# Designing a minibinder for a YutD family protein

The binder covers a patch of helix, strand and loop on a YutD family protein from Amphibacillus, where exposed aromatic rings lie among acidic and basic side chains. It is 67 residues long and meets this surface with its first two helices and the loop between them. None of these binders has been made or tested, so the structures and the effects on binding are all predictions.

Target sequence: MMLEVEVEGQTYQVVENFKDGFQEKAFVERFSDILTKYDFIVGDWGYEQLRLKGFFDDQNTKASFDTKASTIDDYLYEYCNFGCAYFIVKRMG

Starting binder: SERERRERLALYFRRLEFLDRRYPERPFDEKVAAALDFFADEAPLTPEEQAQLVREYEAYREAVRRQ

Structure prediction before any mutation:
């Protein structure tokens, strides 16, 4: 069974989970309804607490040059220091 | 707290530096707006902090270009 979580009426599938970075309780606690507009949510543990940041599929007309999913690796490089646990969830639907 | 303020400013500075390096052909003011929007919901800056960020980054940018 693939890892999935439901929050704020949306279902998300964990599509990447580095060093077991995905913790369902932490994700739900940090989730905000403004994140429901994004196609992907990236979570990282580079600081004391979980950070969530939304990105759009590259083909989504809502994407700006710096919020496309293809820029997620650049984001993680800058903010998730070496060995930082992280995850990526995709909105299903 | 002052530590939290420094962390917020550092967060934005790194984002702006990244955007400026990654997209050298894009207008600077567009990259500033993008950086400010990127973290606005979780780590907002006051208008004074936004002005400070831009001034400090412009000084950094000039220093790097003069080398």
């Amino acid at each position: 069974m693939m890892l999935e979580v439901e929050v704020e009426g949306q279902t998300y599938q964990v599509v990447e989970n580095f060093k077991d970075g995905f913790q369902e309780k932490a994700f739900v606690e940090r989730f905000s309804d403004i994140l429901t507009k994004y196609d992907f949510i990236v979570g990282d543990w580079g600081y004391e607490q979980l950070r969530l940041k939304g990105f759009f599929d590259d083909q989504n007309t809502k994407a700006s040059f710096d919020t496309k999913a293809s820029t997620i690796d650049d984001y993680l490089y800058e903010y998730c220091n070496f060995g930082c646990a992280y995850f990526i969830v995709k909105r299903m639907g | 707290s002052e530590r939290e303020r420094r962390e917020r400013l550092a967060l934005y500075f790194r984002r702006l530096e990244f955007l400026d390096r990654r997209y050298p052909e894009r207008p600077f003011d567009e990259k500033v707006a993008a950086a400010l929007d990127f973290f606005a919901d979780e780590a907002p800056l006051t208008p004074e902090e936004q002005a400070q960020l831009v001034r400090e980054y412009e000084a950094y940018r000039e220093a790097v270009r003069r080398q």

Each mutant is built on the current lead, the best design so far, and compared with it. All changes are in the binder, and target residues are always identified as such.

## The second helix and its neighbours

Q: What happens with phenylalanine in place of Ala34, aspartate in place of Phe38 and serine in place of Phe39?

A: Predicted affinity falls. In the starting design, Ala34 rests against target Phe65, Phe38 lies among target Lys53, Phe55, Thr67 and Tyr75, and Phe39 meets target Tyr75 and Tyr79. The mutant cannot be placed reliably, but trading two rings for small polar groups probably strips away nonpolar contact. The starting design remains the current lead.

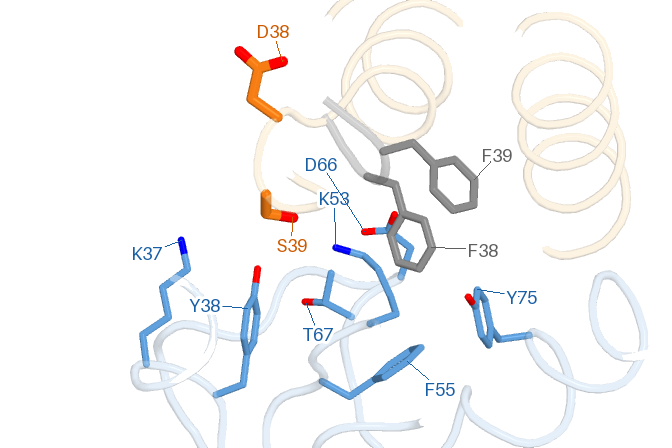
Aspartate and serine (orange) in place of Phe38 and Phe39 (gray), laid onto the earlier pose near target Lys53, Phe55 and Tyr75 (blue). Throughout, dashed lines are the polar contacts of just the one model drawn; only those that persist from model to model count as bonds in the text.

Q: What about histidine in place of Phe38, methionine in place of Phe39 and lysine in place of Glu42?

A: This mutant is predicted to bind worse and is set aside. Its position on the target is uncertain. Polar histidine and flexible methionine may cover target Tyr75 less well than two phenylalanines. Glu42 only grazes target Leu52 and Lys53, though a lysine there could bring like charges together.

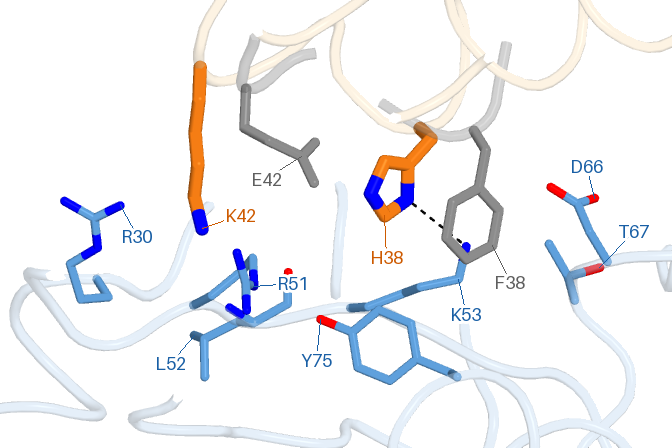
Histidine in place of Phe38 and lysine in place of Glu42, with target Arg30, Arg51, Lys53 and Tyr75.

Q: How does the binder fare with leucine in place of Phe18 and alanine in place of Phe39?

A: The pair is expected to reduce affinity and is dropped. Phe18, on the first helix, lies against target Asp74 and Glu78, while Phe39 covers target Tyr75 and Tyr79. No dependable arrangement emerges, but both changes shrink side chains facing the same target helix, which may leave gaps.

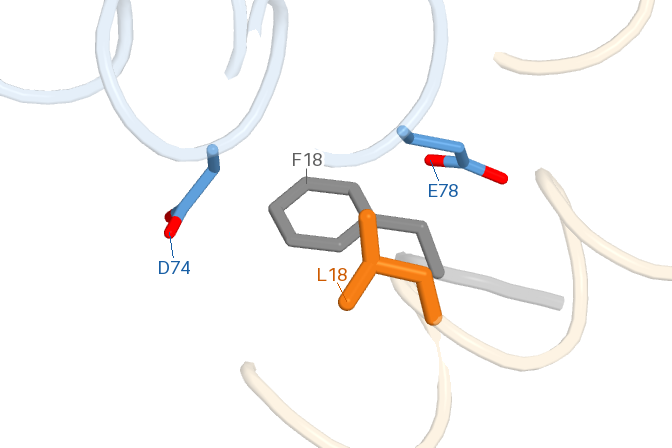
Leucine in place of Phe18, beside target Asp74 and Glu78.

## The loop and its flanking helices

Q: What follows from glutamate in place of Leu11, lysine in place of Tyr23 and glutamate in place of Lys31?

A: Together they are predicted to diminish binding, so none is kept. Leu11 contacts target Tyr79, and the loop residue Tyr23 leans on target Phe65, which Lys31 scarcely reaches. Charged replacements may suit those rings less well, although the mutant's own contacts are unresolved.

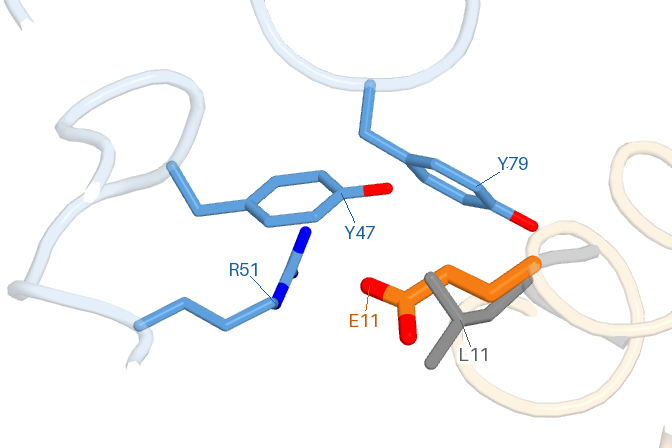
Glutamate in place of Leu11, laid onto the earlier pose near target Tyr47, Arg51 and Tyr79.

Q: What is the effect of tyrosine in place of Arg26 and leucine in place of Phe38?

A: Predicted affinity falls, and the current lead stands. Arg26 lies in the loop against target Phe65, and Phe38 spans several target residues, including Lys53 and Tyr75. Leucine is hydrophobic but lacks a broad, flat face, which may matter here. Without a trustworthy model of the complex, either change could be responsible.

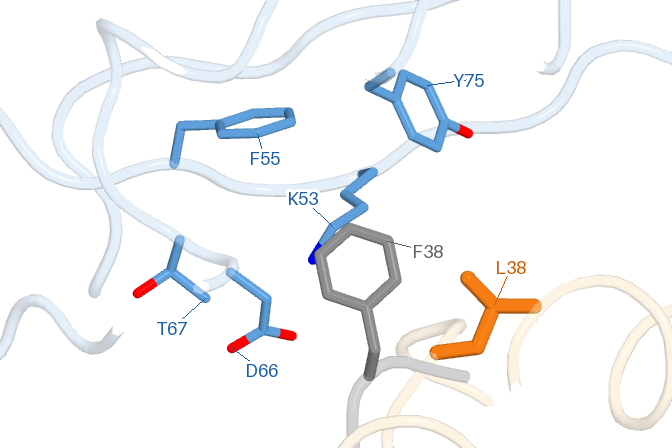
Leucine in place of Phe38, with target Lys53, Phe55, Thr67 and Tyr75.

## Around target Lys53, Asp66 and Phe65

Q: What happens with tyrosine in place of Arg15 and glutamine in place of Glu42?

A: Predicted affinity rises sharply, and this mutant becomes the current lead. Arg15, on the first helix, forms a salt bridge with target Asp66. Tyr15 instead hydrogen-bonds to both target Lys53 and Asp66 and sets its ring against target Tyr79. A hydroxyl can donate and accept hydrogen bonds, so it plausibly suits this pair of opposite charges better than arginine does. Gln42 makes only glancing contact, but removes a negative charge.

Nearby, Arg14 gains contact with target Tyr47, approaches the like-charged target Arg51 and loses a hydrogen bond to the backbone of target Glu78. Phe18 reaches target Tyr75, while Leu11 loses its hold on target Tyr79. The credit belongs to the two changes jointly.

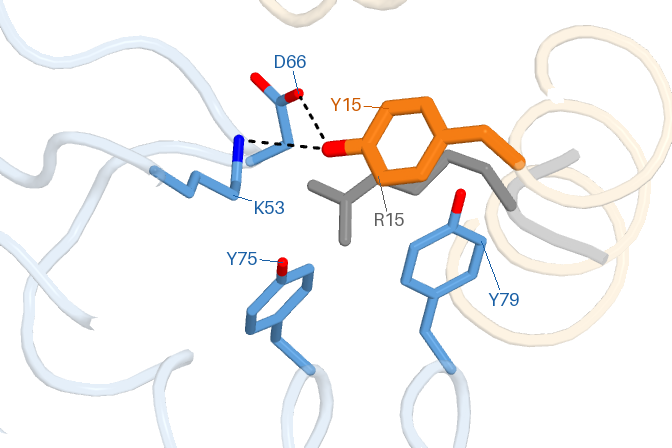
Tyrosine in place of Arg15, with target Lys53, Asp66, Tyr75 and Tyr79.

Q: What about glutamate in place of Arg14, arginine in place of Tyr15 and leucine in place of Phe38?

A: The mutant is predicted to bind far worse and is discarded. In the current lead, Arg14 hydrogen-bonds to target Tyr47 and the backbone of target Tyr79, Tyr15 links target Lys53 and Asp66, and Phe38 touches target Arg51, Lys53, Tyr75 and Tyr79. Disturbing all three may explain why no convincing complex is found.

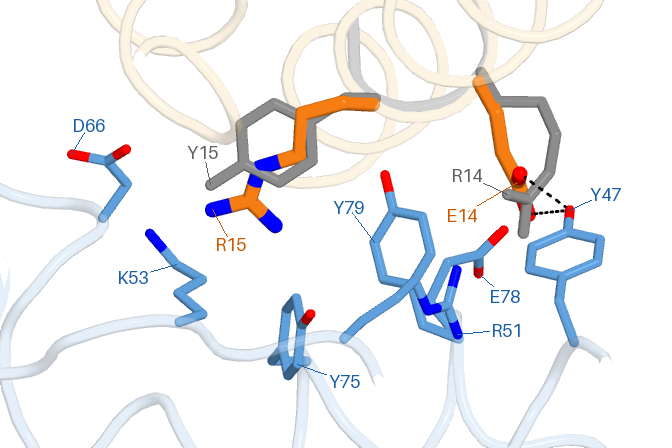
Arginine in place of Tyr15 and glutamate in place of Arg14, with target Tyr47, Lys53, Asp66 and Tyr79.

Q: How does the binder fare with arginine in place of Glu7, glutamate in place of Leu11 and isoleucine in place of Arg26?

A: These changes are expected to enhance affinity, and all three pass into the current lead. Position 7 makes no lasting contact before or after, and position 11 only brushes target Tyr79. Ile26 takes over the contact with target Phe65, where a branched hydrocarbon may be a better partner than arginine. However, Tyr23 loses a hydrogen bond to that target residue's backbone, and the contacts do not clearly explain the gain.

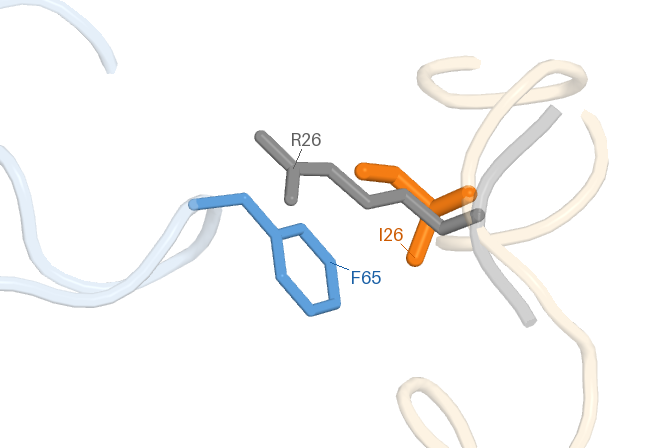
Isoleucine in place of Arg26, beside target Phe65.

Q: What follows from arginine in place of Tyr15 and leucine in place of Lys31?

A: Predicted affinity falls steeply, so neither is kept. Tyr15 bonds to target Lys53 and Asp66 and nestles against target Tyr75 and Tyr79, whereas Lys31 hardly meets the target. The mutant has no reliable placement. Losing the tyrosine is the likelier cause, though an effect of Leu31 on the second helix cannot be excluded.

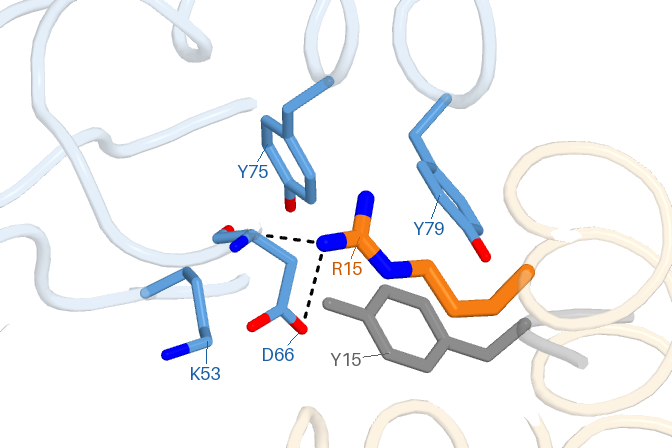
Arginine in place of Tyr15, with target Lys53, Asp66, Tyr75 and Tyr79.

## The target helix from Asp74 to Tyr79

Q: What is the effect of arginine in place of Phe18 and glutamine in place of Arg21?

A: The pair is predicted to diminish binding greatly and is dropped. Phe18 lies across target Asp74, Tyr75, Glu78 and Tyr79, while Arg18 retains only Glu78 and Tyr79. Gln21 lacks the hydrogen bond from Arg21 to the backbone of target Glu78. Arg14 also loses its hydrogen bonds, although Asp41 gains contact with target Ser32. Despite its acids, this stretch seems to favor a ring at position 18.

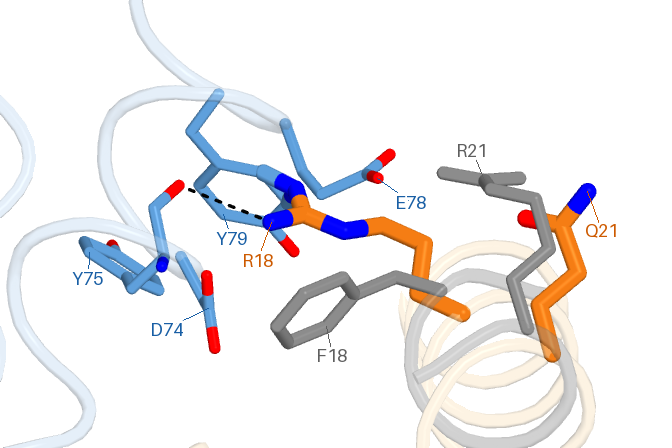
Arginine in place of Phe18 and glutamine in place of Arg21, with target Asp74, Tyr75, Glu78 and Tyr79.

Q: What happens with tyrosines in place of Arg21 and Arg22, and glutamate in place of Phe38?

A: Predicted affinity falls a long way, leaving the current lead unchanged. The mutant's contacts are uncertain, but tyrosine cannot reproduce the salt bridge from Arg22 to target Asp74. Glutamate might appear to suit target Arg51 and Lys53, yet Phe38 probably uses their hydrocarbon stems, together with target Tyr75, as a nonpolar seat.

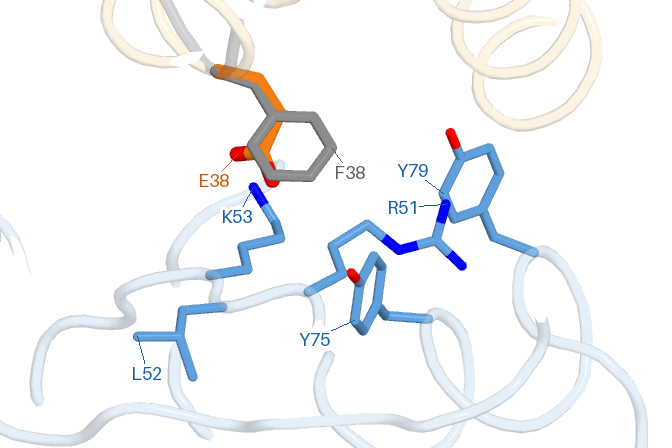
Glutamate in place of Phe38, laid onto the earlier pose near target Arg51, Lys53 and Tyr75.

Q: What about glutamine in place of Arg14, histidine in place of Arg22 and leucine in place of Phe38?

A: This mutant is predicted to bind much worse and is set aside. Gln14 still touches target Tyr79 but loses the arginine's hydrogen bonds. His22 exchanges the salt bridge with target Asp74 for a hydrogen bond to target Glu78, whose backbone loses its bond to Arg21. Leu38 meets target Lys53 but no longer reaches target Arg51 or Tyr75. The smaller side chains appear to thin the interface in several places at once.

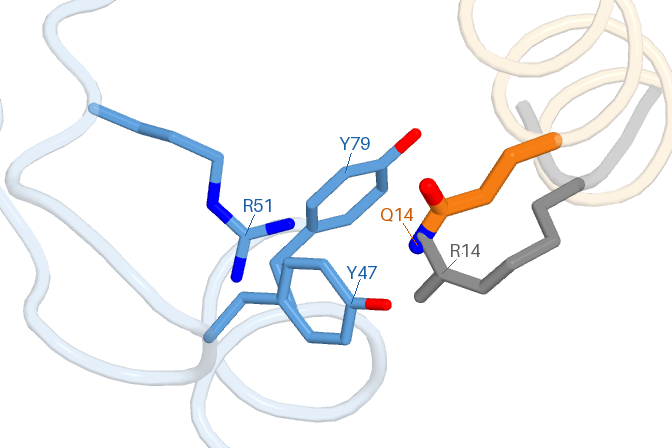
Glutamine in place of Arg14, with target Tyr47, Arg51 and Tyr79.

## Along the binder's first helix

Q: How does the binder fare with glutamate in place of Arg14, aspartate in place of Arg22 and histidine in place of Ala34?

A: The combination is expected to reduce affinity severely and is not kept. No clear binding arrangement emerges. Asp22 would face target Asp74, probably turning attraction into repulsion, and His34 may crowd target Phe65. Glu14 removes the like-charge pairing with target Arg51, but any benefit is outweighed in this mutant.

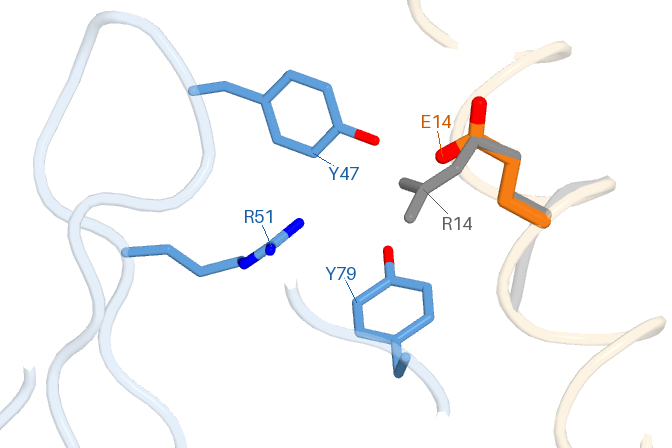
Glutamate in place of Arg14, laid onto the earlier pose near target Tyr47, Arg51 and Tyr79.

Q: What follows from glutamate in place of Tyr15 and glutamine in place of Arg21?

A: Predicted affinity falls sharply, and the current lead stays. Glutamate could attract target Lys53, but it may repel target Asp66 and offers no ring to target Tyr75 and Tyr79. Gln21 also removes a positive charge near target Glu78. These are inferences, since the mutant cannot be positioned with confidence.

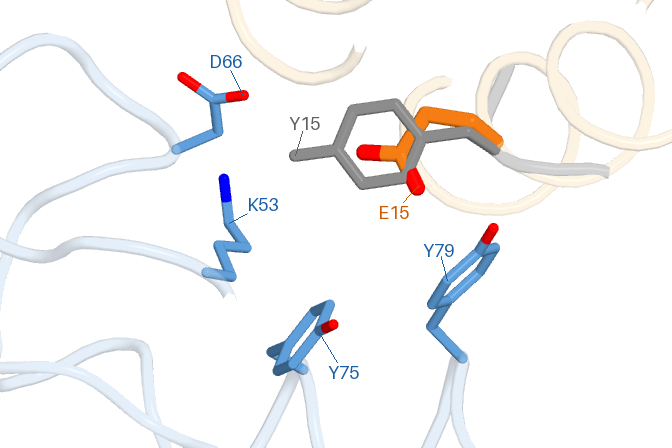
Glutamate in place of Tyr15, laid onto the earlier pose near target Lys53, Asp66, Tyr75 and Tyr79.

Q: What is the effect of histidine in place of Glu11, aspartate in place of Arg21 and leucine in place of Arg22?

A: Binding is predicted to be far worse, so the changes are dropped. Glu11 only skims target Tyr79, while Arg21 and Arg22 engage target Glu78 and Asp74. The new contacts are unresolved, but replacing two positive charges with an acid and a hydrocarbon probably spoils the match to this acidic patch.

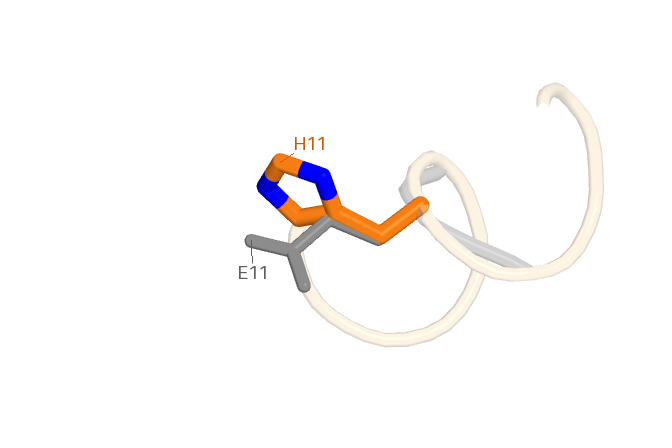
Histidine in place of Glu11, laid onto the earlier pose, with no target residue near enough to draw.

Q: What happens with tryptophan in place of Arg14, arginine in place of Tyr15 and asparagine in place of Tyr23?

A: They are predicted to diminish binding heavily, and none is carried forward. The complex is too uncertain to read. Bulky tryptophan may not reproduce the hydrogen bonds of Arg14, Arg15 puts a positive charge back near target Lys53, and Asn23 removes a ring from beside target Phe65.

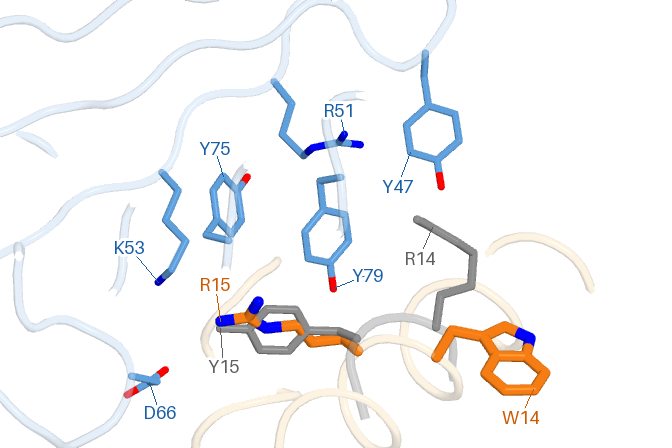
Arginine in place of Tyr15 and tryptophan in place of Arg14, with target Tyr47, Lys53, Asp66 and Tyr79.

Q: What about glutamine in place of Glu11, valine in place of Phe18 and leucine in place of Ile26?

A: Predicted affinity falls greatly, and the current lead is retained. Position 11 is peripheral, and Leu26 would still offer target Phe65 a hydrophobic partner. Although the mutant finds no settled position, Val18 is the main suspect: it is probably too short to span the target helix from Asp74 to Tyr79, and valine favors helices only weakly.

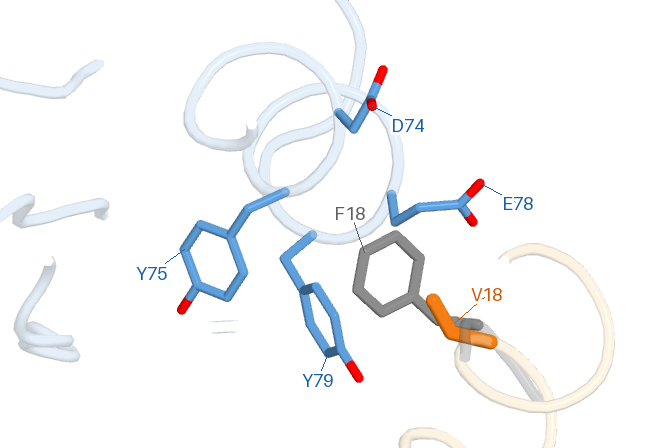
Valine in place of Phe18, with target Asp74, Tyr75, Glu78 and Tyr79.

## The whole interface

The best design overall carries Arg7, Glu11, Tyr15, Ile26 and Gln42. It is predicted to bind far better than the starting binder, and its interface is modelled with confidence.

Final binder: SERERRRRLAEYFRYLEFLDRRYPEIPFDEKVAAALDFFADQAPLTPEEQAQLVREYEAYREAVRRQ

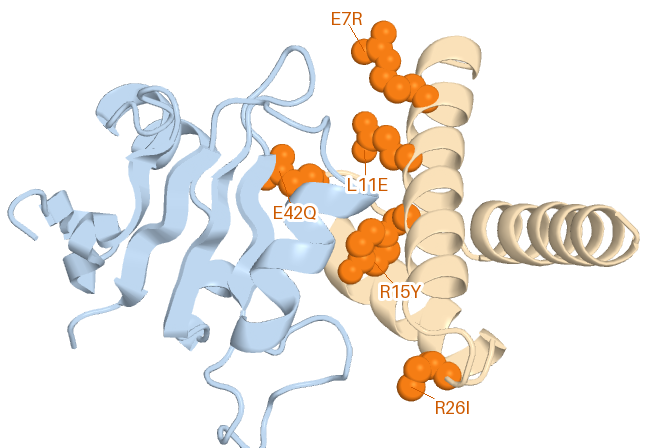
The final complex, with the target pale blue, the binder pale orange and the side chains that differ from the start as orange spheres.

The predictions favor an aromatic centre: Tyr15 bridging target Lys53 and Asp66, Phe18 across the target helix bearing Tyr75 and Tyr79, and Phe38 against target Arg51, Lys53 and Tyr75. Around it they favor long, basic hydrogen-bond donors, with Arg14 reaching target Tyr47 and Tyr79, Arg21 reaching target Glu78, and Arg22 pairing with target Asp74. Leu19, Tyr23, Ile26 and Ala34 give target Phe65 largely nonpolar surroundings. At the polar edge, Asp41 and Gln42 hydrogen-bond to target Ser32 and Arg30, respectively.

Because every mutant combines changes, preferences at single positions remain inferences. With that caution, the predictions argue against smaller or charged side chains at binder positions 18 and 38, arginine or glutamate at 15, and giving up the arginines at 14, 21 and 22.